Interviewer: The starting design is a 64-residue minibinder against a TerB family tellurite resistance protein from Acidobacteriota, possibly a single domain of it.

The target is MLDRIRSFFGERIDPERADDPDARLRLAAAALMVEVMRADFDAAEEEKEAVLAGVRRHLGLTEGQTSELVELAESETEGSVCLYEFTRLIHESFDNARKGRLIEELWRVAFADRVLEAQEEFLIRKIARLLHLPHGDFIAARQRARARVQEGAGQ

The binder starts as MSREEERRERRERRERRLRKQMDFMEILLRVAFEVLGFSPEDIEIMIRFHRAVMEDLLEWVRRR

Folding the sequences together gives this model.
């Protein structure tokens, strides 16, 4: 998936002729957003279409560039494969302290509205397993996130 | 509870779910761009774009 994103920007968008270098960065973000939303978050088709419409509006893409982005998003890459590639890169790049801070931030989002759904908890536990985060580090990250949310509510 | 209140509550739950998913995605995107070697300045450009698109999605959901 990441090699496909790099290839997409090299083959379909000419960085040497880009008039707006920030547009290239926005397109990278858009491609990755669409892949993550399609595969890892169970978005409805109408929500996926709304995301693509927003991308087109904010980038000013031609119809051809939009079709290329849609083809990237609709490739046979499954959500599990996308999640595995991200967590693999993180696992290879982060030590356990940084992995723990990532997991803590995910727990903080999950705890923020006082409604923890089973799907959110399952996803965070799955990510932590894919990162090979030791159980003790995982428990500590969850406790730190819970304490931060409780401390903010008390203050 | 009236049918209008049920529809409103269902829409509000969907919006809250999507907002949490947006926040999860932002965290993951920041880390992914960091490990791909993007500078912090470029990452902020990409995350600002992500937020703009997701706010459009949330507005779209709210109007449905």
């Amino acid at each position: 998936m990441l090699d496909r994103i790099r290839s997409f920007f090299g083959e379909r968008i000419d960085p040497e002729r880009a008039d707006d270098p920030d547009a290239r960065l926005r397109l990278a973000a858009a491609a990755l957003m669409v892949e993550v939303m399609r595969a890892d978050f169970d978005a409805a088709e109408e929500e996926k279409e709304a995301v693509l419409a927003g991308v087109r509006r904010h980038l000013g893409l031609t119809e051809g560039q939009t079709s290329e982005l849609v083809e990237l998003a609709e490739s046979e890459t499954e959500g599990s494969v996308c999640l595995y590639e991200f967590t693999r890169l993180i696992h290879e790049s982060f030590d356990n302290a940084r992995k723990g801070r990532l997991i803590e931030e995910l727990w903080r989002v999950a705890f923020a509205d006082r409604v923890l759904e089973a799907q959110e908890e399952f996803l965070i536990r799955k990510i932590a397993r894919l990162l090979h985060l030791p159980h003790g580090d995982f428990i500590a990250a969850r406790q730190r996130a819970r304490a931060r949310v409780q401390e903010g509510a008390g203050q | 509870m009236s049918r209008e209140e049920e529809r409103r509550e269902r829409r509000e739950r969907r919006e809250r779910r999507l907002r949490k998913q947006m926040d999860f995605m932002e965290i993951l995107l920041r880390v992914a761009f960091e490990v791909l070697g993007f500078s912090p300045e470029d990452i902020e450009i990409m995350i600002r774009f992500h937020r703009a698109v997701m706010e459009d999605l949330l507005e779209w959901v709210r109007r449905r």

How does it sit?

Designer: Both its helices lie against a mostly helical, largely hydrophobic surface. The first reaches target F41, F86, F94 and V109; the second runs past target L25, M33 and H58. Salt bridges flank these contacts. Every structure and binding effect here is computed, not measured.

Interviewer: The baseline is the best design so far, and edits are always to the binder. D42, in the second helix, touches target L25. Tell me whether D42W affects predicted binding.

Designer: It seems to: binding weakens greatly. Tryptophan still meets only L25, while binder R17 and L18 lose target E47. The large ring may disturb how the helices sit.

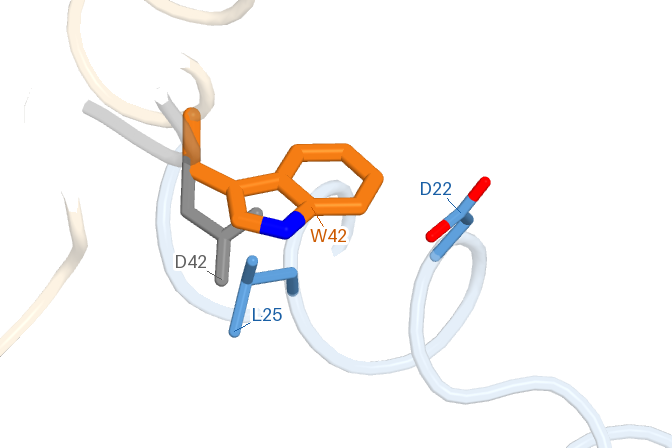
D42W beside target D22 and L25, with the old side chain gray, the new one orange and target residues blue. The close-ups each come from a single predicted structure, whose polar contacts are dashed; the text goes by what most predictions agree on, which may be fewer bonds.

Interviewer: A52, also in the second helix, rests against target H58. Predicted gain, loss or no change from A52V?

Designer: Essentially no change, so the baseline stays. Valine keeps H58 but neighbouring binder V53 loses it, perhaps an even trade.

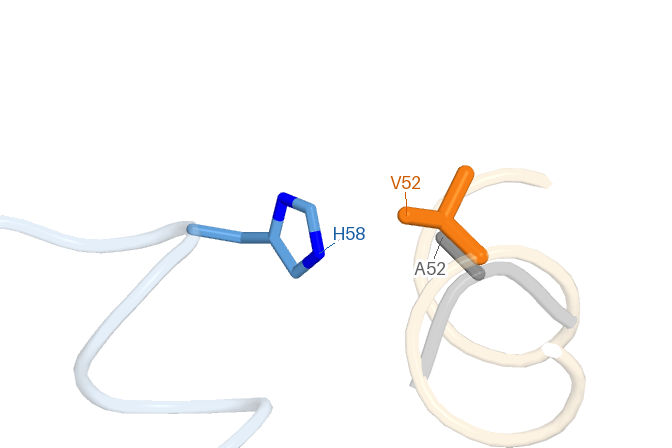
A52V with target H58.

Interviewer: F24 lies among target F41, L106 and I124, L29 meets target L32 and M33, A32 touches target F86, and V53 sits by target V51 and H58. Is the F24W, L29F, A32M, V53P variant predicted to retain less affinity than the baseline?

Designer: Yes, it retains less. W24 hydrogen-bonds to the target's L106 backbone but leaves F41, and P53 loses V51 and H58. Proline may strain the helix, though no edit is isolated.

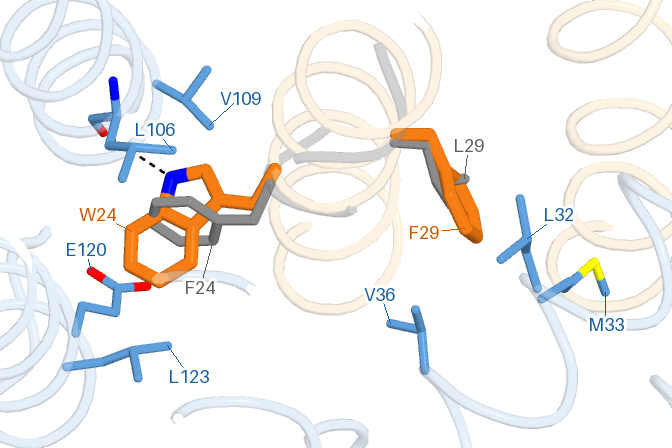
F24W and L29F with target L32, M33, V36, L106 and L123.

Interviewer: E34, in the first helix, forms a salt bridge with target R98. How does E34R change predicted affinity?

Designer: It probably lowers it sharply. Two positive charges now sit close together, and repulsion likely replaces attraction. Binder V35 also loses target F94.

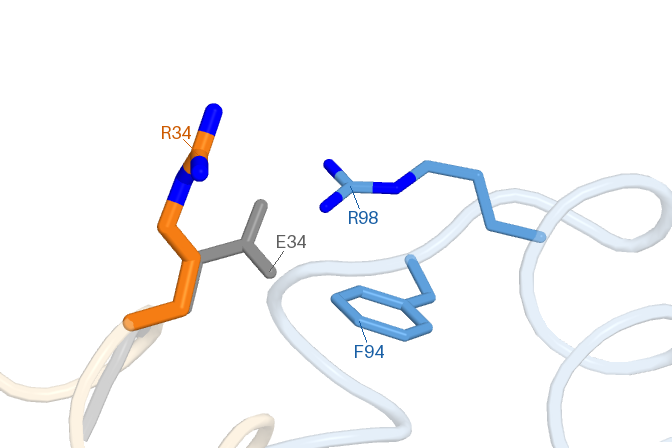
E34R with target F94 and R98.

Interviewer: L28 grazes target F41, loop residue F38 and D42 meet target L25, and A52 touches target H58. True or false: the L28I, F38M, D42E, A52F variant is predicted to bind less tightly than the baseline.

Designer: True, far less tightly. The binder cannot be placed reliably, so there are no new contacts to explain it.

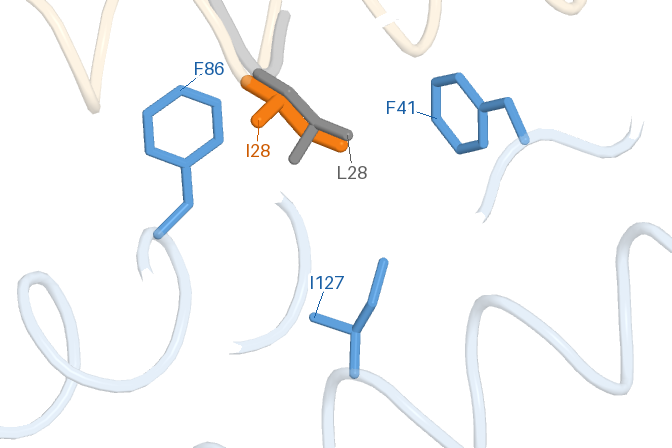
L28I with target F41, F86 and I127.

Interviewer: M25, in the first helix, nestles against target M33, V36, M37 and F41. Tell me whether M25L affects predicted binding.

Designer: It doesn't appear to, and the baseline stays. Leucine misses M37 but keeps the others, so a shorter hydrophobic side chain seems sufficient.

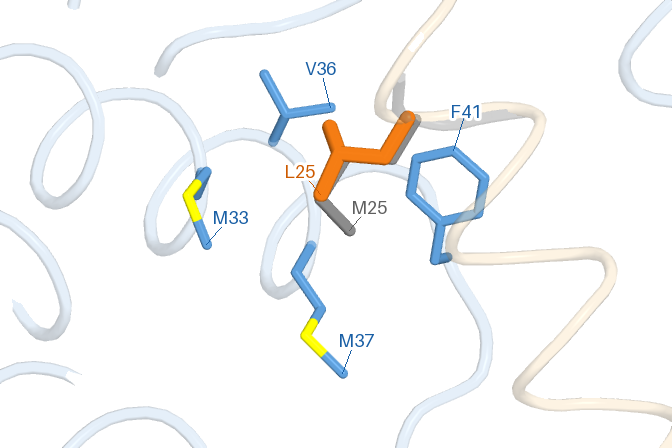
M25L with target M33, V36, M37 and F41.

Interviewer: V53 fits among target M33, V51, G54, V55 and H58. Predicted gain, loss or no change from V53L?

Designer: Loss. Leucine is larger, yet gives up V51 and H58, and binder F49 loses target V55. This hollow probably suits valine's compact shape.

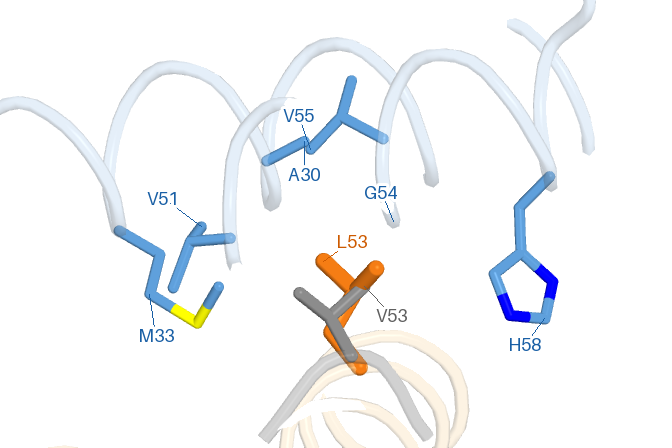
V53L with target M33, V51, G54, V55 and H58.

Interviewer: Back to D42, against target L25. Is D42Y predicted to retain less affinity than the baseline?

Designer: Yes, it retains less, though the drop is milder than with tryptophan. Tyrosine finds no new partner, and binder F24 loses target F41. Aromatic bulk seems unhelpful here.

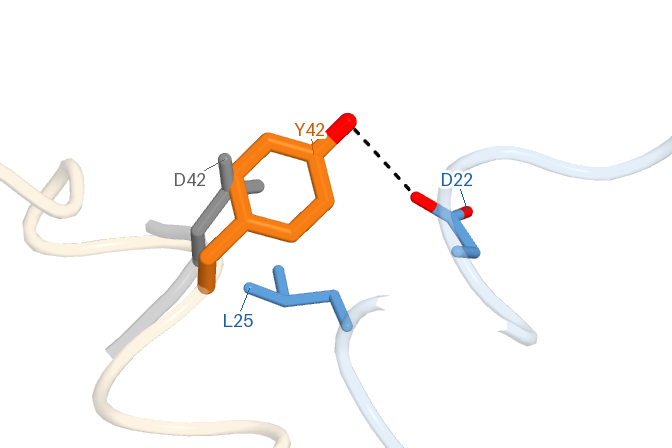
D42Y with target D22 and L25.

Interviewer: Q21 hydrogen-bonds to the backbone of target F41, which L28 brushes. V31 meets target I90, F94 and L102, and D56 pairs with target R57 and H58. How do Q21S, L28F, V31E and D56E together change predicted affinity?

Designer: They probably lower it greatly, and no dependable binding arrangement emerges. Burying glutamate among the hydrophobic neighbours of position 31 is a plausible cause, but it isn't tested alone.

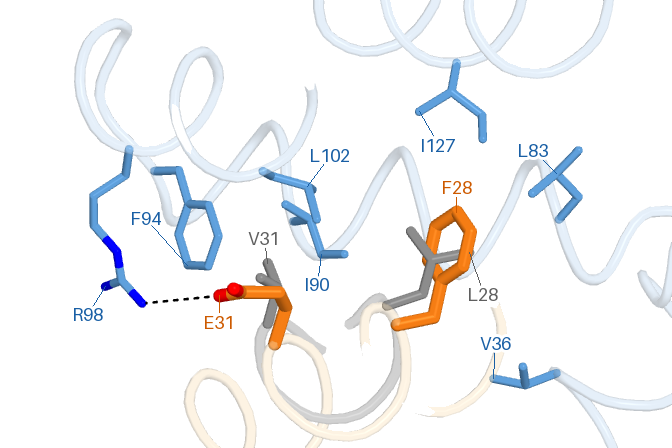
V31E and L28F with target V36, I90, F94, L102 and I127.

Interviewer: L28 skims target F41, M46 touches target L25 and A29, F49 reaches target A29, M33, V55 and L59, and D56 bridges to target R57. True or false: the L28F, M46F, F49I, D56N variant is predicted to bind less tightly.

Designer: True, by a wide margin, and its position on the target is uncertain. Losing F49's ring or D56's charge could matter, as could crowding from the new phenylalanines.

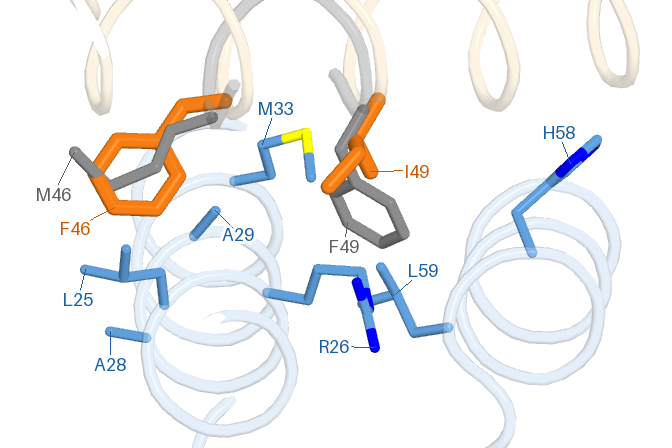
F49I and M46F with target L25, A29, M33, H58 and L59.

Interviewer: In the first helix, R14 grazes target E47, M22 has no regular partner, A32 touches target F86, and V35 meets target L89, S93 and F94. Tell me whether R14D, M22A, A32V and V35I together affect predicted binding.

Designer: They seem to: binding improves, and all four enter the baseline. V32 keeps F86, I35 adds target I90, and binder R64 gains a salt bridge with target E46. Fuller hydrophobic packing may outweigh D14 sitting near the like-charged E47, but the credit can't be divided.

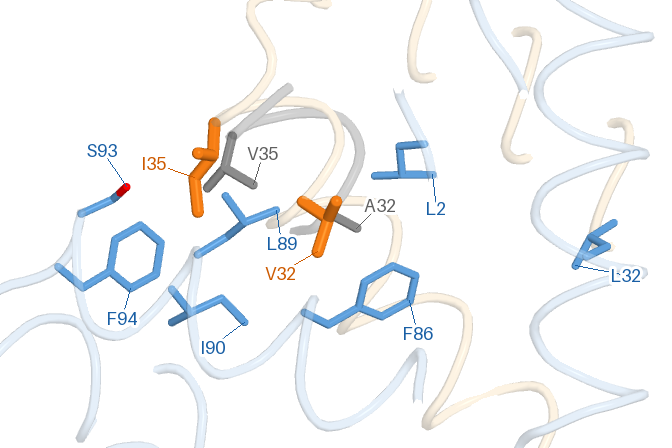
V35I and A32V with target F86, L89, I90, S93 and F94.

Interviewer: Along the second helix, I45 touches target L25, F49 meets target V55 and L59, L57 meets target E47 and V51, and W60 covers target E46 and A50. Predicted gain, loss or no change from I45L, F49Q, L57P and W60Y together?

Designer: Loss. The binder shifts, L45 moves to target M1, and Q49 and Y60 make no lasting contact. Lost aromatic packing and a helical proline are both suspects.

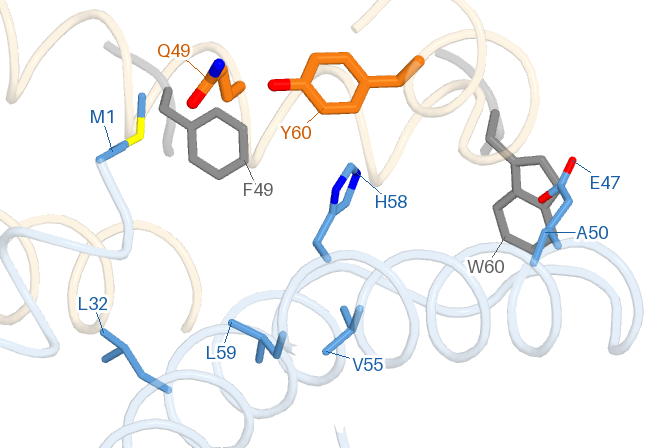
F49Q and W60Y with target E47, A50, V55, H58 and L59.

Interviewer: D14 sits near target E47, E34 pairs with target R98, L36 touches target L2, and F38 has no consistent partner in this baseline. Is the D14L, E34M, L36A, F38A variant predicted to retain less affinity?

Designer: Yes, much less. M34 touches target F94, but the salt bridge is gone. That fits a need for negative charge here, although the two alanines might also loosen the fold.

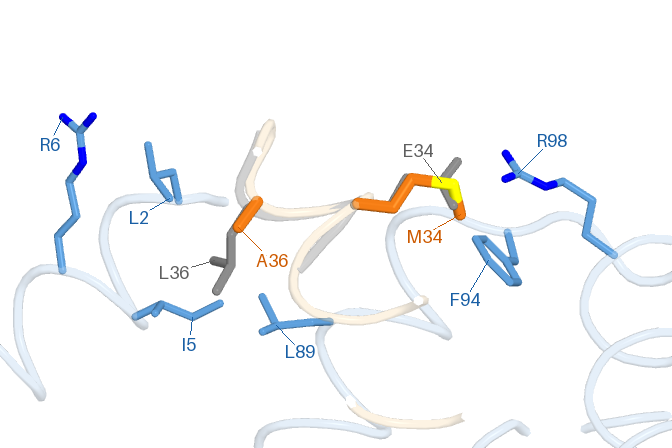
L36A and E34M with target L2, F94 and R98.

Interviewer: D23, in the first helix, lies against target V109. How does D23G change predicted affinity?

Designer: It probably raises it, so G23 joins the baseline. Glycine hardly reaches V109, while binder F24 regains target A110. Glycine usually destabilizes helices, but removing a charge from a hydrophobic surface may be worth more here.

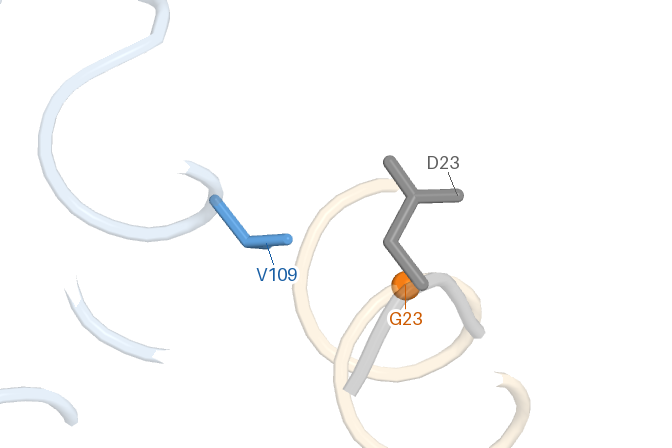
D23G with target V109.

Interviewer: R16 pairs with target D113, Q21 touches target F41, I45 meets target D22 and L25, and F49 spans from target R26 to L59. True or false: the R16Y, Q21I, I45V, F49A variant is predicted to bind less tightly.

Designer: True, far less tightly. The salt bridge disappears, I21 and V45 lose their hold, and A49 reaches only L59. Emptying the phenylalanine's pocket likely contributes.

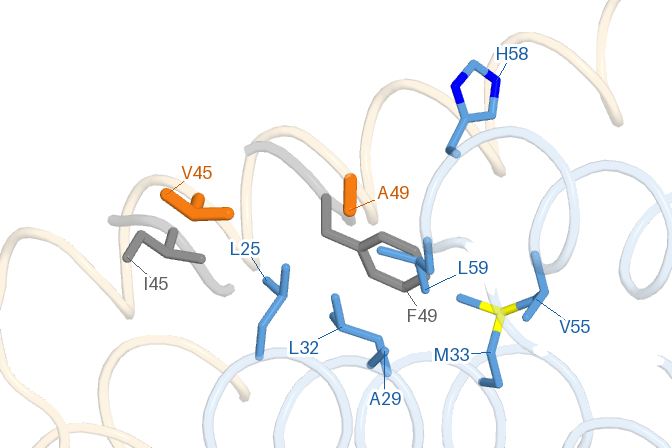
F49A and I45V with target L25, A29, M33, V55 and L59.

Interviewer: Take Q21 alone, in the first helix against target F41. Tell me whether Q21R affects predicted binding.

Designer: It seems to: binding weakens. Arginine hydrogen-bonds to F41's backbone and bridges to target E47, but binder L18 loses E47 and V53 loses target H58. The new bonds may come at the expense of fit.

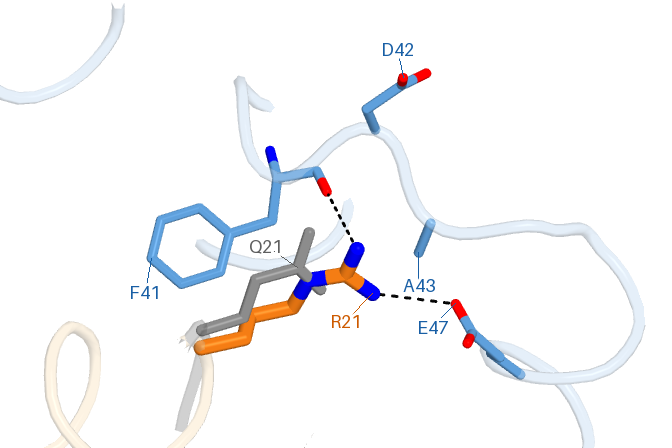
Q21R with target F41, D42, A43 and E47.

Interviewer: R16 bridges to target D113 and R64 to target E46, while L18 touches target E47 and A52 target H58. Predicted gain, loss or no change from R16Q, L18I, A52L and R64Q together?

Designer: Loss. Both salt bridges vanish. L52 keeps H58, but binder V53 loses target G54 and H58. Either lost charge pairing or crowding could explain it.

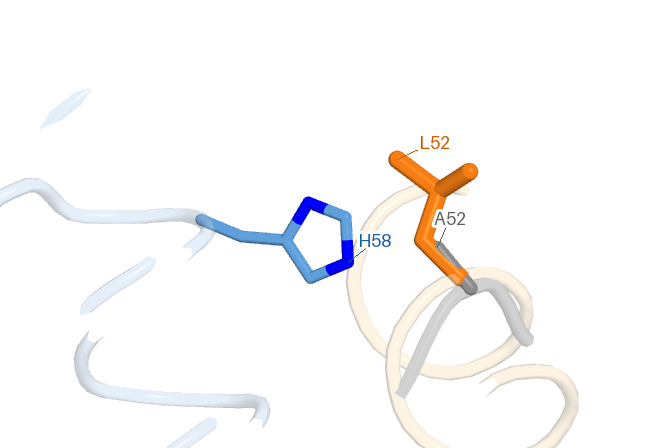
A52L with target H58.

Interviewer: L29, in the first helix, contacts target L32 and F86. Is L29M predicted to retain less affinity than the baseline?

Designer: No, it retains about the same, so leucine stays. Methionine only brushes target A29 and L32, but binder M25 picks up F86 and V32 picks up target I90, which may compensate.

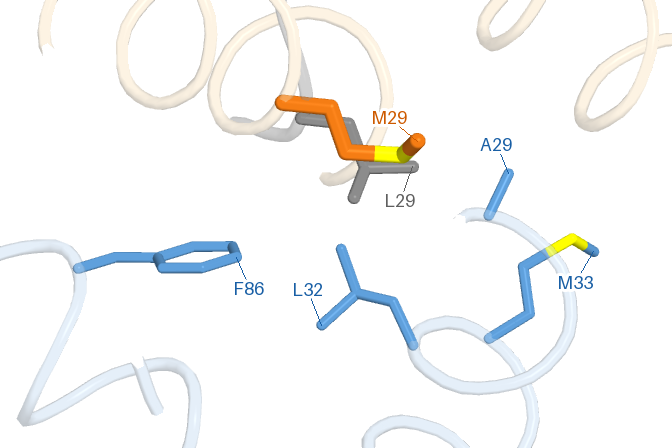
L29M with target A29, L32, M33 and F86.

Interviewer: Which design is best overall?

Designer: The one carrying R14D, M22A, D23G, A32V and V35I. It is predicted to bind far better than the start, with a confidently modelled interface.

Its sequence is MSREEERRERRERDERRLRKQAGFMEILLRVVFEILGFSPEDIEIMIRFHRAVMEDLLEWVRRR

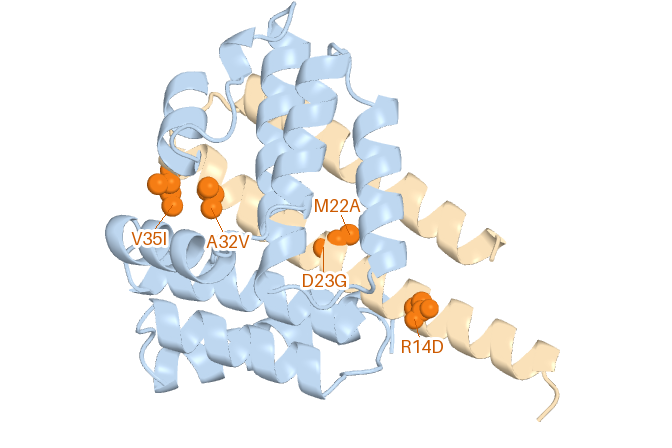
The final complex, with the target pale blue, the binder pale orange and side chains that differ from the start as orange spheres.

Interviewer: What does this target want from a binder?

Designer: The predictions favor hydrophobic packing along both helices. On the first, binder F24 sits among target F41, L106 and I124, methionine or leucine serves at 25 and 29, and V31, V32 and I35 cover target F86, I90 and F94. Glycine beats aspartate at 23. On the second, compact V53 fits by target V51 and H58, with aromatic F49 and W60 on either side, though those two are only changed alongside other edits.

Around that core, the favored design pairs charges: binder E34 with target R98, D56 with target R57, R16 and K20 with target D113, R17 with target E47, and R64 with target E46. The predictions argue against arginine at 21 or 34, large aromatics at 42 and leucine at 53. Less directly, they also discourage prolines in the second helix and a buried charge at 31.